Side-chain replacements in a nanobody designed against glucosamine 6-phosphate N-acetyltransferase

The target is glucosamine 6-phosphate N-acetyltransferase from Aureobasidium pullulans: MKTKGKEWYHCIVIDDGEKIIGAATMIVDRKFIQNFTTIAHVEEVCISSSHQKQGLGLLLINALNALAMESLGVDKLILNCSEDNVGFYEKCGYERAGVQMRVERKKKK

The starting binder is a nanobody: EVQLQASGGGLVQAGGSLRLSCAASGSDSSVFMRAWYRQSPGKERELVAKSLGGSTYYADSVKGRFTISNDAAKNTVDLQMNSLKPEDTAVYYCNAFYLEPEGGLSRLHLVWGQGTQVTVSS

Modelled complex:
């Protein structure tokens, strides 16, 4: 029996038997409106520079998607990425859905 | 605790065919990216074919001759090898990543099967 993890935060790592060579995190957000839709925000995706171009990014995101939707009851995963990475996430099953908007607290000066 | 078992190797004449099979046991829901590698004596292990989520990749030396496929009934990933050449002689290994969930941190572990010998005679 494994201890129950945090409901709102999950990390997945790739372990090659010697070291961690990739990681991704997601923040699980349970909406109290909209029929209790559960949305995961995918963040902090990285693959070790020495292991890029080996399909590990696709592996990592596909495993994360499966964990979210099949084990955690997530209805939708969302993320923000640069234009350079849109093609990669499309291979992972994501689609362009909108644009990020932000406002920041003004700093002094 | 996932174990991979490769089978189906043997001796075959050049131009012949063999079918290798990689079976997973121990945990059935957490295995990702199954691939076949091979290693000839004195050489490094090389990727032959891999399958992830319906996408496939083949080394240039085997394109058009080898086919990787899933057999859901047997829970295996198979490698059909046609038009075999003496250069294909090697020990063939399968591998996969196994997802070990653990609360807020899950690990994808690389797991290897035991090798199966393929020998192609001229």
């Amino acid at each position: 029996m494994k201890t129950k993890g945090k409901e709102w935060y999950h990390c997945i790592v790739i372990d090659d038997g010697e070291k961690i060579i990739g990681a991704a995190t997601m923040i699980v957000d349970r909406k109290f409106i909209q029929n209790f839709t559960t949305i995961a925000h995918v963040e902090e995706v990285c693959i070790s520079s020495s292991h890029q171009k080996q399909g590990l990014g696709l592996l990592l995101i596909n495993a994360l998607n499966a964990l979210a939707m099949e084990s955690l009851g997530v209805d939708k995963l969302i993320l923000n990425c640069s234009e350079d990475n849109v093609g990669f996430y499309e291979k992972c099953g994501y689609e362009r859905a909108g644009v990020q908007m932000r406002v920041e607290r003004k700093k002094k000066k | 605790e996932v174990q991979l078992q490769a089978s189906g190797g043997g001796l075959v004449q050049a131009g012949g065919s063999l079918r290798l099979s990689c079976a997973a046991s121990g945990s059935d829901s957490s295995v990702f990216m199954r691939a076949w590698y091979r290693q000839s004596p004195g050489k490094e292990r090389e990727l032959v074919a891999k399958s992830l989520g319906g996408s496939t990749y083949y080394a240039d030396s085997v394109k058009g001759r080898f086919t990787i496929s899933n057999d859901a009934a047997k829970n295996t990933v198979d490698l059909q090898m046609n038009s075999l050449k003496p250069e294909d002689t090697a020990v063939y290994y399968c591998n996969a990543f196994y997802l070990e969930p653990e609360g807020g941190l899950s690990r994808l572990h690389l797991v290897w099967g035991q090798g199966t010998q393929v020998t192609v005679s001229s």

The site comprises a target strand, from Tyr9 to Asp15, and a neighbouring helix that presents Leu58, Leu59, Ala63 and Ala66. The binder's third complementarity-determining loop, CDR3, pairs with the strand through backbone hydrogen bonds, while CDR1 and CDR2 meet the helix. Numbering is sequential along each chain and follows no antibody scheme.

All structures and outcomes are computed, and none has been confirmed by experiment. Each candidate is made from and compared with the reference, the best design so far, and its replacements are kept only if it ranks higher.

(1) L52I+F97G alters binder Leu52 in CDR2, which rests on target Leu58 and Leu59, and Phe97 in CDR3, which covers target Ile14, Leu56 and Leu59. The candidate ranks lower. The binder shifts, Ile52 meets target Asn62, and Gly97 makes no lasting contact. Removing the ring probably leaves a hydrophobic patch poorly covered, although the two effects are not separated.

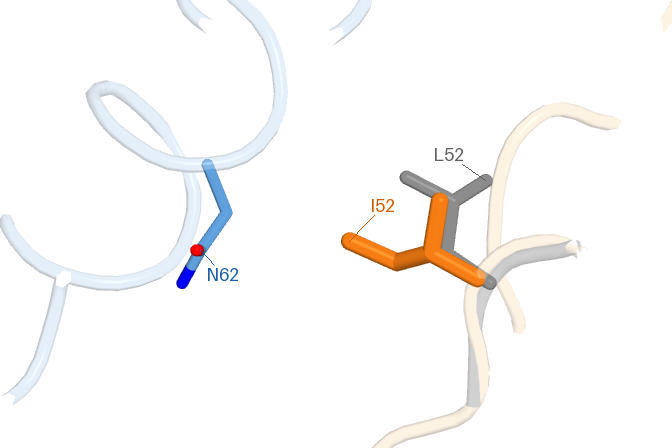
L52I near target Asn62, with the old binder superposed on the new pose, the old side chain gray, the new one orange and the target's residues blue. Only one of the repeated predictions is pictured each time, with dashes for its possible hydrogen bonds; the text follows the consensus of the predictions, so the two can differ.

(2) In F32L+H109Y, the binder gives up Phe32 of CDR1, lying against target Leu59, Ala63 and Ala66, and His109 of CDR3, which grazes target Asp15. The modelled interaction gets weaker. Tyr109 settles against Asp15, but Leu32 reaches only Ala63, suggesting that leucine is too small to span this helix face.

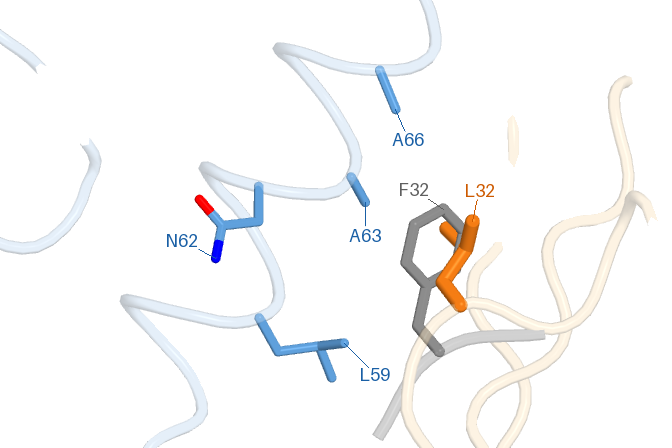
F32L beside target Leu59, Asn62, Ala63 and Ala66.

(3) L108S+L110F changes two CDR3 leucines. Binder Leu108 sits among target Ile12, Ile14, Leu59, Leu60 and Ala63, while Leu110 touches target Asp16 and pairs with the Asp15 backbone. The change is predicted to diminish binding. Ser108 keeps its backbone bonds but loses the hydrophobic packing, and Phe110 leaves the strand for target Leu56 and Leu59. Either loss could be responsible.

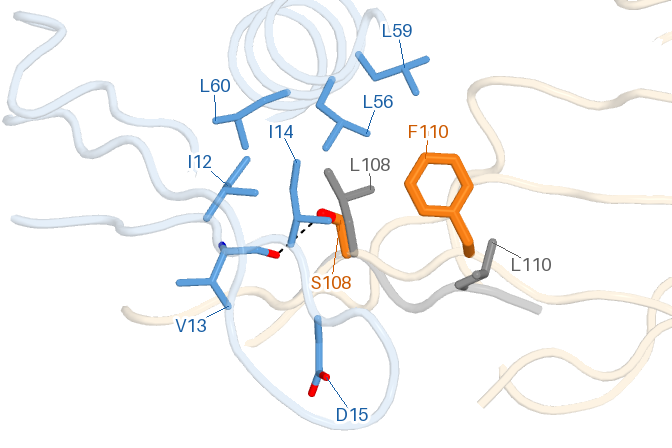
L108S+L110F with target Ile12 to Asp15, Leu56, Leu59 and Leu60.

(4) M33N replaces only binder Met33, a CDR1 residue in contact with target Leu59. This candidate ranks lower. Asn33 meets target Asn62 in a shifted pose, and CDR2 loses its contacts with target Gln54, Leu58 and Leu59. A short polar side chain seems unable to hold the binder in place as methionine does.

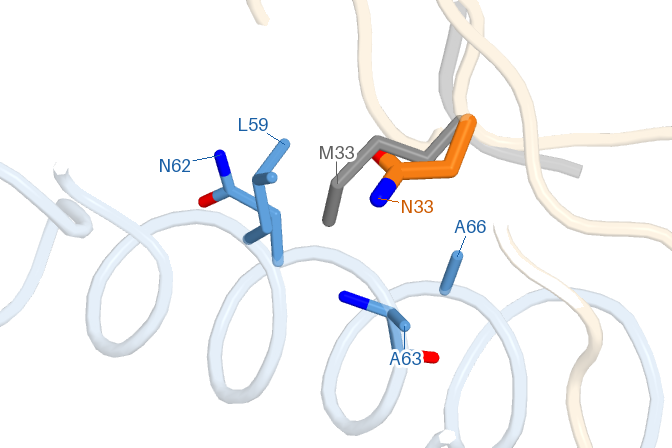
M33N near target Leu59 and Asn62, with the old binder superposed on the new pose.

(5) S106W+L108R falls within the paired stretch of CDR3. Binder Ser106 bonds to the backbone of target Cys11 and Val13, and Leu108 fills the space between strand and helix. The modelled interaction gets much weaker. No reliable pose emerges, so the contacts offer no explanation, though a charge among hydrophobic residues and added bulk beside the strand are both plausible causes.

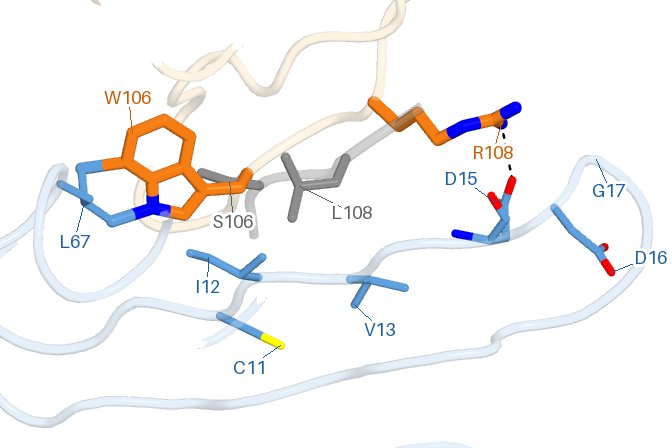
S106W+L108R with target Cys11, Ile12, Val13 and Asp15.

(6) M33Q+F97Y changes two binder residues that share target Leu59, with Phe97 also touching target Ile14 and Leu56. The ranking is essentially unchanged. Gln33 only brushes Leu59, Tyr97 retains Ile14 and Leu59, and binder Phe32 gains target Asn62. Both replacements may be neutral, or their effects may cancel.

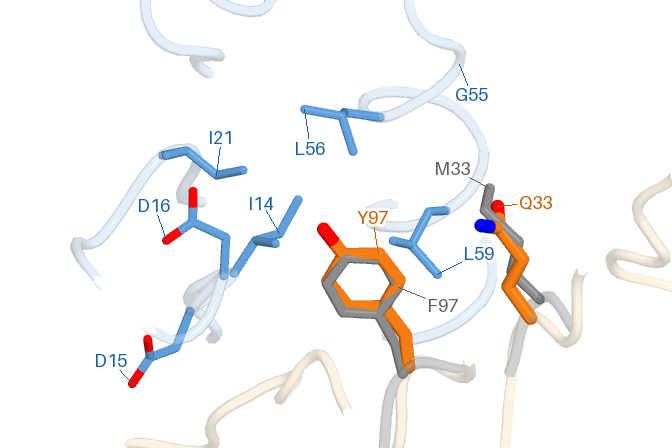
M33Q+F97Y near target Ile14, Leu56 and Leu59.

(7) E100D+S106T shortens binder Glu100, a CDR3 residue without a stable target contact, and adds a methyl group to the strand-paired Ser106. Together they are predicted to diminish binding. Asp100 stays free, while Thr106 keeps the backbone bonds and adds contact with target Ile12. These contacts do not explain the decline.

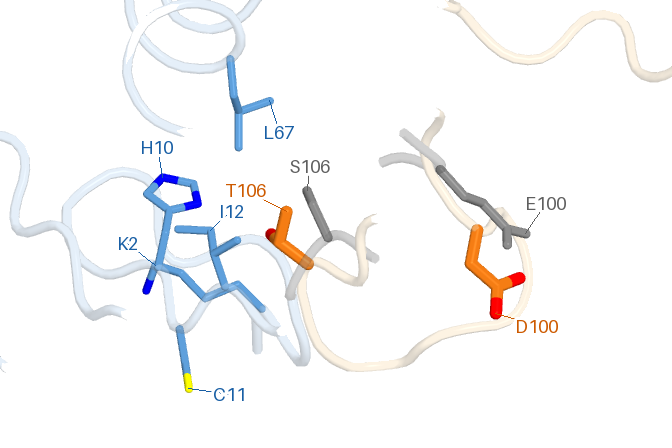
E100D+S106T with target His10, Cys11, Ile12 and Leu67.

(8) L52I+G54D lies in CDR2, where binder Leu52 touches target Leu58 and Leu59 and Gly54 has no steady partner. The candidate ranks higher and becomes the reference. Ile52 keeps both leucines and adds target Gly55, binder Phe32 gains target Asn62, and Asp54 makes no lasting contact. Isoleucine may fit the helix more closely, though an indirect effect of Asp54 is possible. The result also points to F97G as the likelier liability in candidate 1.

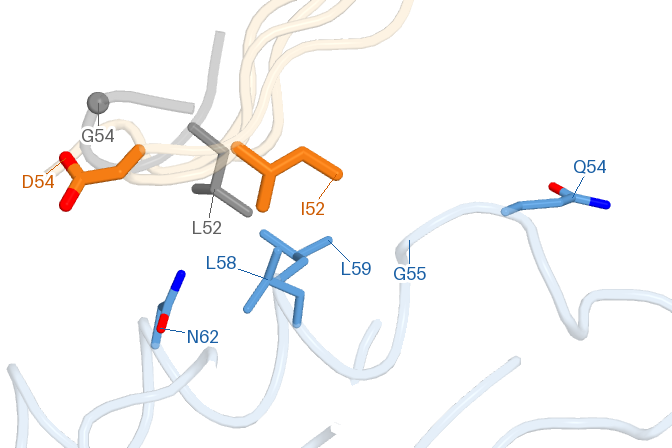
L52I+G54D beside target Gly55, Leu58, Leu59 and Asn62.

(9) F32L+S106T combines replacements at binder Phe32, now on target Asn62, Ala63 and Ala66, and Ser106, paired with target Cys11 and Val13. It ranks far lower. Leu32 touches only target Leu67. Thr106 meets target Ile12, but binder Leu99 loses that residue, and binder Gly103 loses its hydrogen bond to target His10. Disturbing both helix and strand contacts may account for the size of the drop.

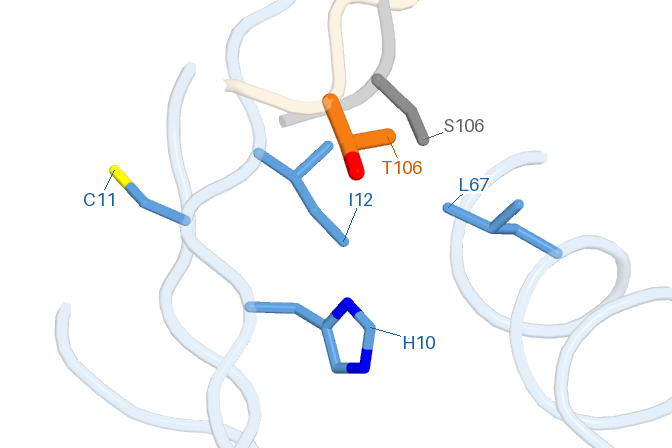
S106T with target His10, Cys11, Ile12 and Leu67.

(10) F32R exchanges the binder ring covering target Asn62, Ala63 and Ala66 for a flexible, charged chain. The modelled interaction gets weaker. Arg32 merely skims target Ala66 and Glu70, forming no salt bridge. As a lone replacement, it supports the view that the flat surface left by the small alanines suits an aromatic ring.

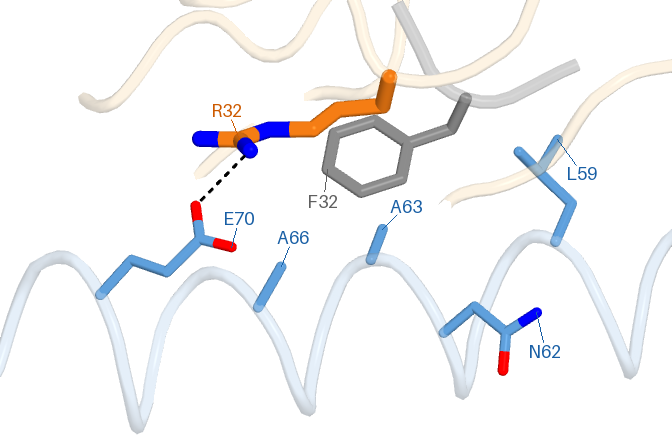
F32R near target Asn62, Ala63, Ala66 and Glu70.

(11) F32H+G104S alters the same helix-facing phenylalanine and binder Gly104, which pairs CDR3 with the backbone of target Cys11. The combination is predicted to diminish binding greatly. Ser104 adds hydrogen bonds to the backbone of target Lys6 and Tyr9, although binder Gly103 releases target His10. His32 makes only glancing contact with target Glu70 and Ser71, so lost helix packing probably outweighs any gain.

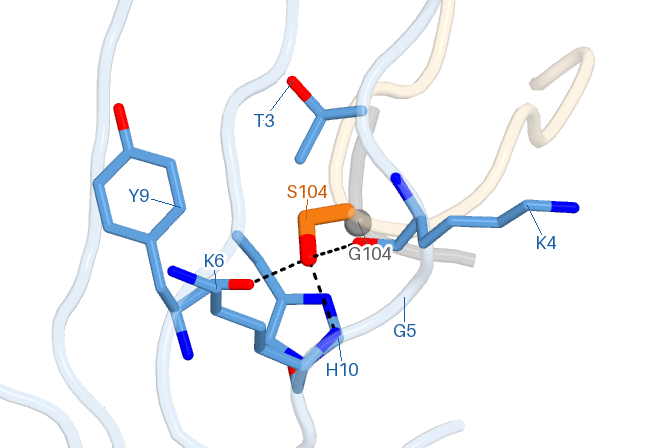
G104S beside target Lys6, Tyr9 and His10.

(12) R107W replaces binder Arg107 in CDR3, which lies on target Val13 and forms a salt bridge with Asp15. Predicted binding stays about level. Trp107 spreads over target Val13, Asp15 and Ile20, binder His109 bonds to Asp15, and binder Gly103 loses target His10. The new contacts appear to offset the lost ones.

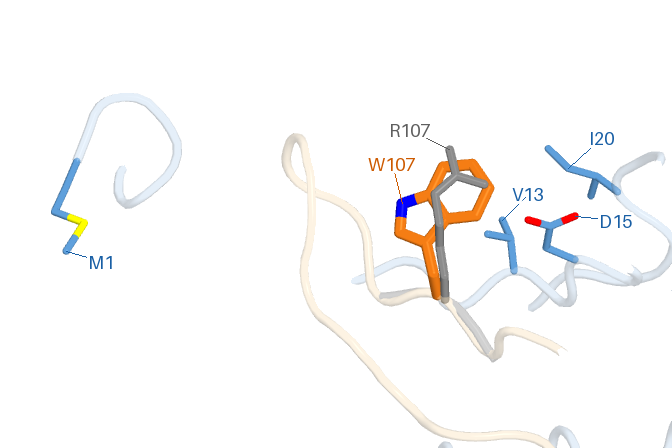
R107W with target Val13, Asp15 and Ile20.

(13) F97I+S106G removes the binder's ring from target Ile14, Leu56 and Leu59 and the side chain from its strand-paired Ser106. The candidate ranks far lower. Its placement is too uncertain for contacts to be read. Glycine may make the paired segment too flexible, and isoleucine may cover the patch poorly.

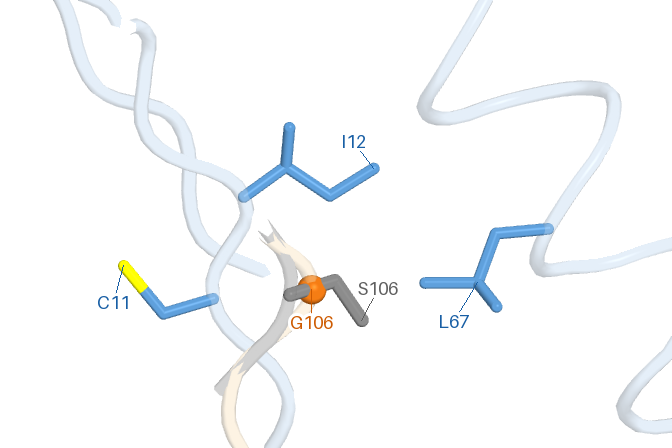
S106G with target Cys11, Ile12 and Leu67.

(14) F32W+G103E enlarges binder Phe32, on target Asn62, Ala63 and Ala66, and Gly103, whose backbone bonds to target His10. The modelled interaction is much the same. Trp32 keeps the helix contacts and adds target Leu59, whereas Glu103 loses the bond and just grazes target Gly5. A larger aromatic ring therefore seems acceptable on the helix.

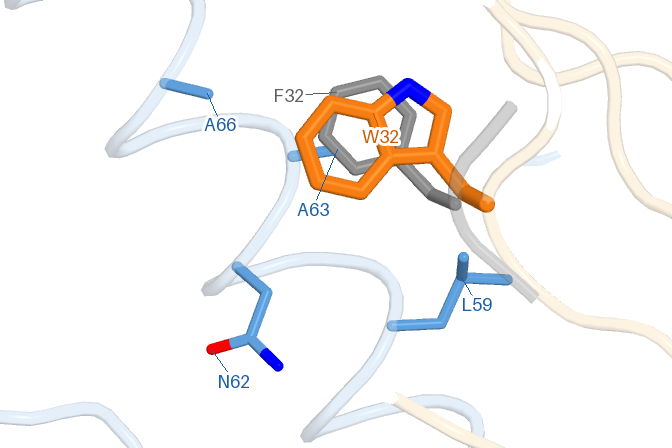
F32W beside target Leu59, Asn62, Ala63 and Ala66.

(15) F32P+G103N revisits those two binder positions, which touch the target's helix and His10 respectively. This pair ranks lower. Neither new residue holds a contact. Since candidates 12 and 14 lose the His10 bond without evident cost, the missing ring is the more probable cause.

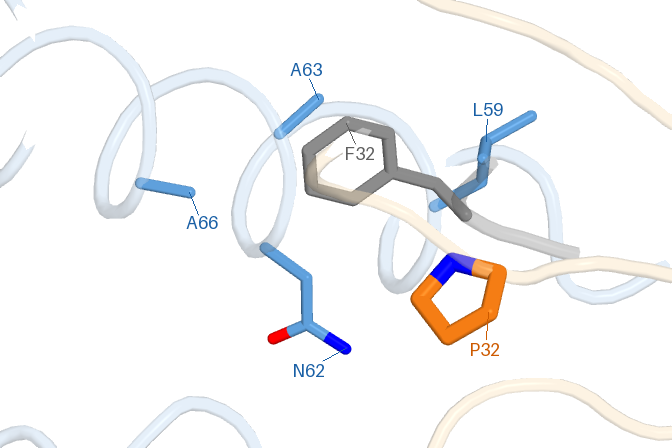
F32P near target Leu59, Asn62, Ala63 and Ala66.

(16) S55T+G104N changes binder Ser55 in CDR2, lightly touching target Leu58, and Gly104, paired with target Cys11. It is predicted to boost binding, and both replacements enter the reference. Thr55 rests against Leu58, probably helped by its methyl group. Asn104 keeps the pairing, contacts target Lys6 and bonds to the backbone of Lys6 and Tyr9, while binder Gly103 releases target His10. Either replacement could supply the gain.

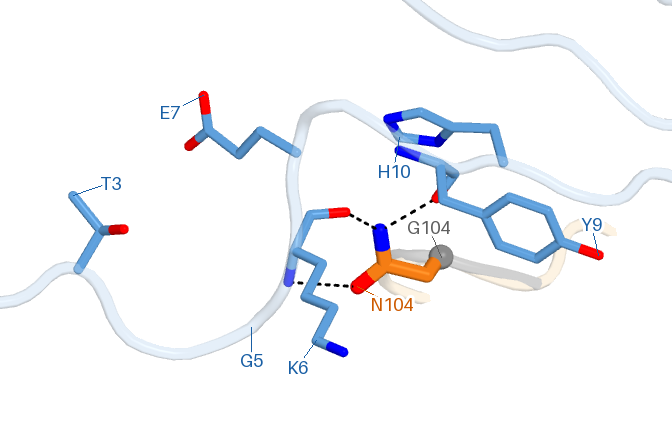
G104N beside target Gly5, Lys6, Tyr9 and His10.

(17) I52W+N104D replaces binder Ile52, on target Gly55, Leu58 and Leu59, and Asn104, bonded to target Lys6, Tyr9 and Cys11. The modelled interaction gets far weaker. Trp52 loses Leu59, nearby helix contacts rearrange, and Asp104 retains only the Cys11 pairing. Unlike asparagine, aspartate has no side-chain donor for backbone carbonyls, which may explain the lost bonds, but tryptophan's bulk could also contribute.

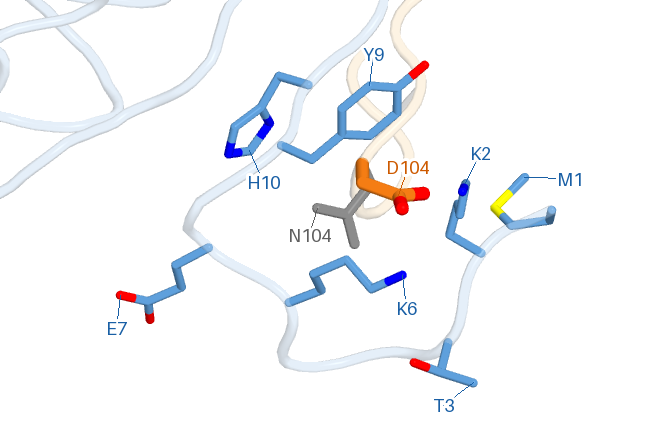
N104D with target Lys6, Glu7, Tyr9 and His10.

(18) F97Y adds a hydroxyl to binder Phe97, which in this reference touches target Ile14 and Leu59. The candidate ranks higher and takes over as the reference. Tyr97 has the same partners, so the contacts leave the gain unexplained. In candidate 6, M33Q may have masked this benefit, although the surrounding sequence also differs.

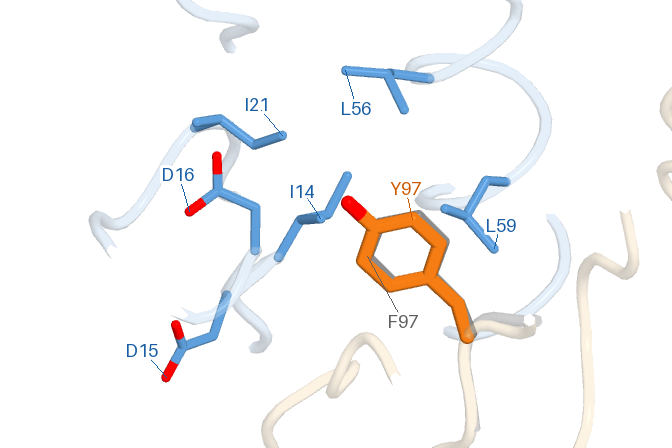
F97Y near target Ile14, Asp15, Asp16 and Leu59.

(19) S106F+R107Y places rings at binder Ser106, paired with target Cys11 and Val13, and Arg107, salt-bridged to target Asp15. The replacements are predicted to diminish binding. Phe106 keeps the pairing and adds target His10, Ile12 and Leu67, while Tyr107 touches only Val13. Tyrosine gives up the salt bridge without tryptophan's broader coverage, which may matter, or the ring at 106 may strain the loop.

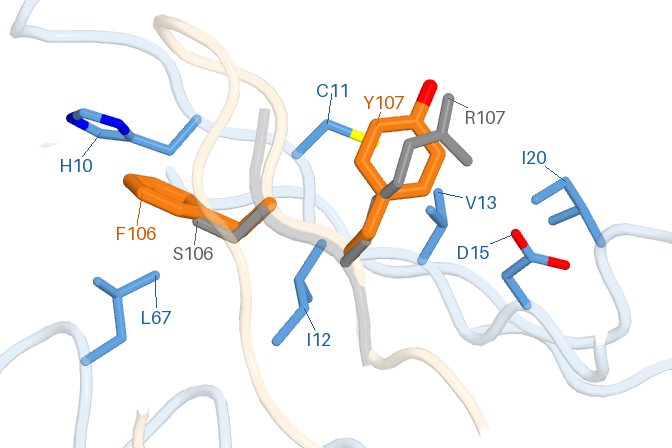
S106F+R107Y with target His10, Ile12, Val13, Asp15 and Leu67.

The best design is candidate 18, which carries L52I+G54D+S55T+F97Y+G104N, has a confidently predicted interface and ranks far higher than the start: EVQLQASGGGLVQAGGSLRLSCAASGSDSSVFMRAWYRQSPGKERELVAKSIGDTTYYADSVKGRFTISNDAAKNTVDLQMNSLKPEDTAVYYCNAYYLEPEGNLSRLHLVWGQGTQVTVSS

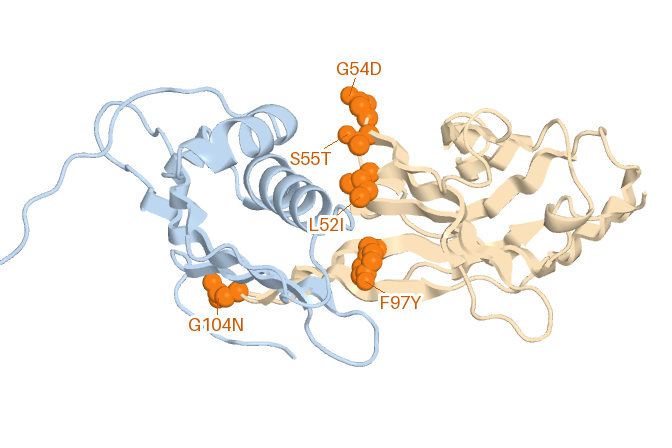
The final complex, with the target pale blue, the binder pale orange and the side chains that differ from the start as orange spheres.

Against this target, the predictions favor a binder that pairs with the strand and covers the adjacent hydrophobic surface. Binder positions 104, 106, 108 and 110 supply backbone bonds to target Cys11, Val13 and Asp15. The preferred side chains are asparagine at 104, which also bonds to the target backbone at Lys6 and Tyr9, serine at 106, and leucine at 108 and 110. Position 107 accepts either arginine's salt bridge or tryptophan's broad packing.

On the helix side, the predictions favor a large hydrophobic ring at binder position 32, methionine at 33, and tyrosine at 97, the only replacement that improves the ranking when tried alone. Isoleucine at 52 and threonine at 55 offer compact, branched packing around target Leu58, although each arrives with a second replacement.

The clearest choices to avoid are arginine at binder position 32 and asparagine at 33. Paired replacements also argue, less directly, against leucine, histidine or proline at 32, tryptophan at 52, loss of the ring at 97, aspartate at 104, every tested substitute for serine at 106, and polar or charged residues at 108. Added contacts alone do not ensure stronger predicted binding, especially when existing packing is lost in exchange.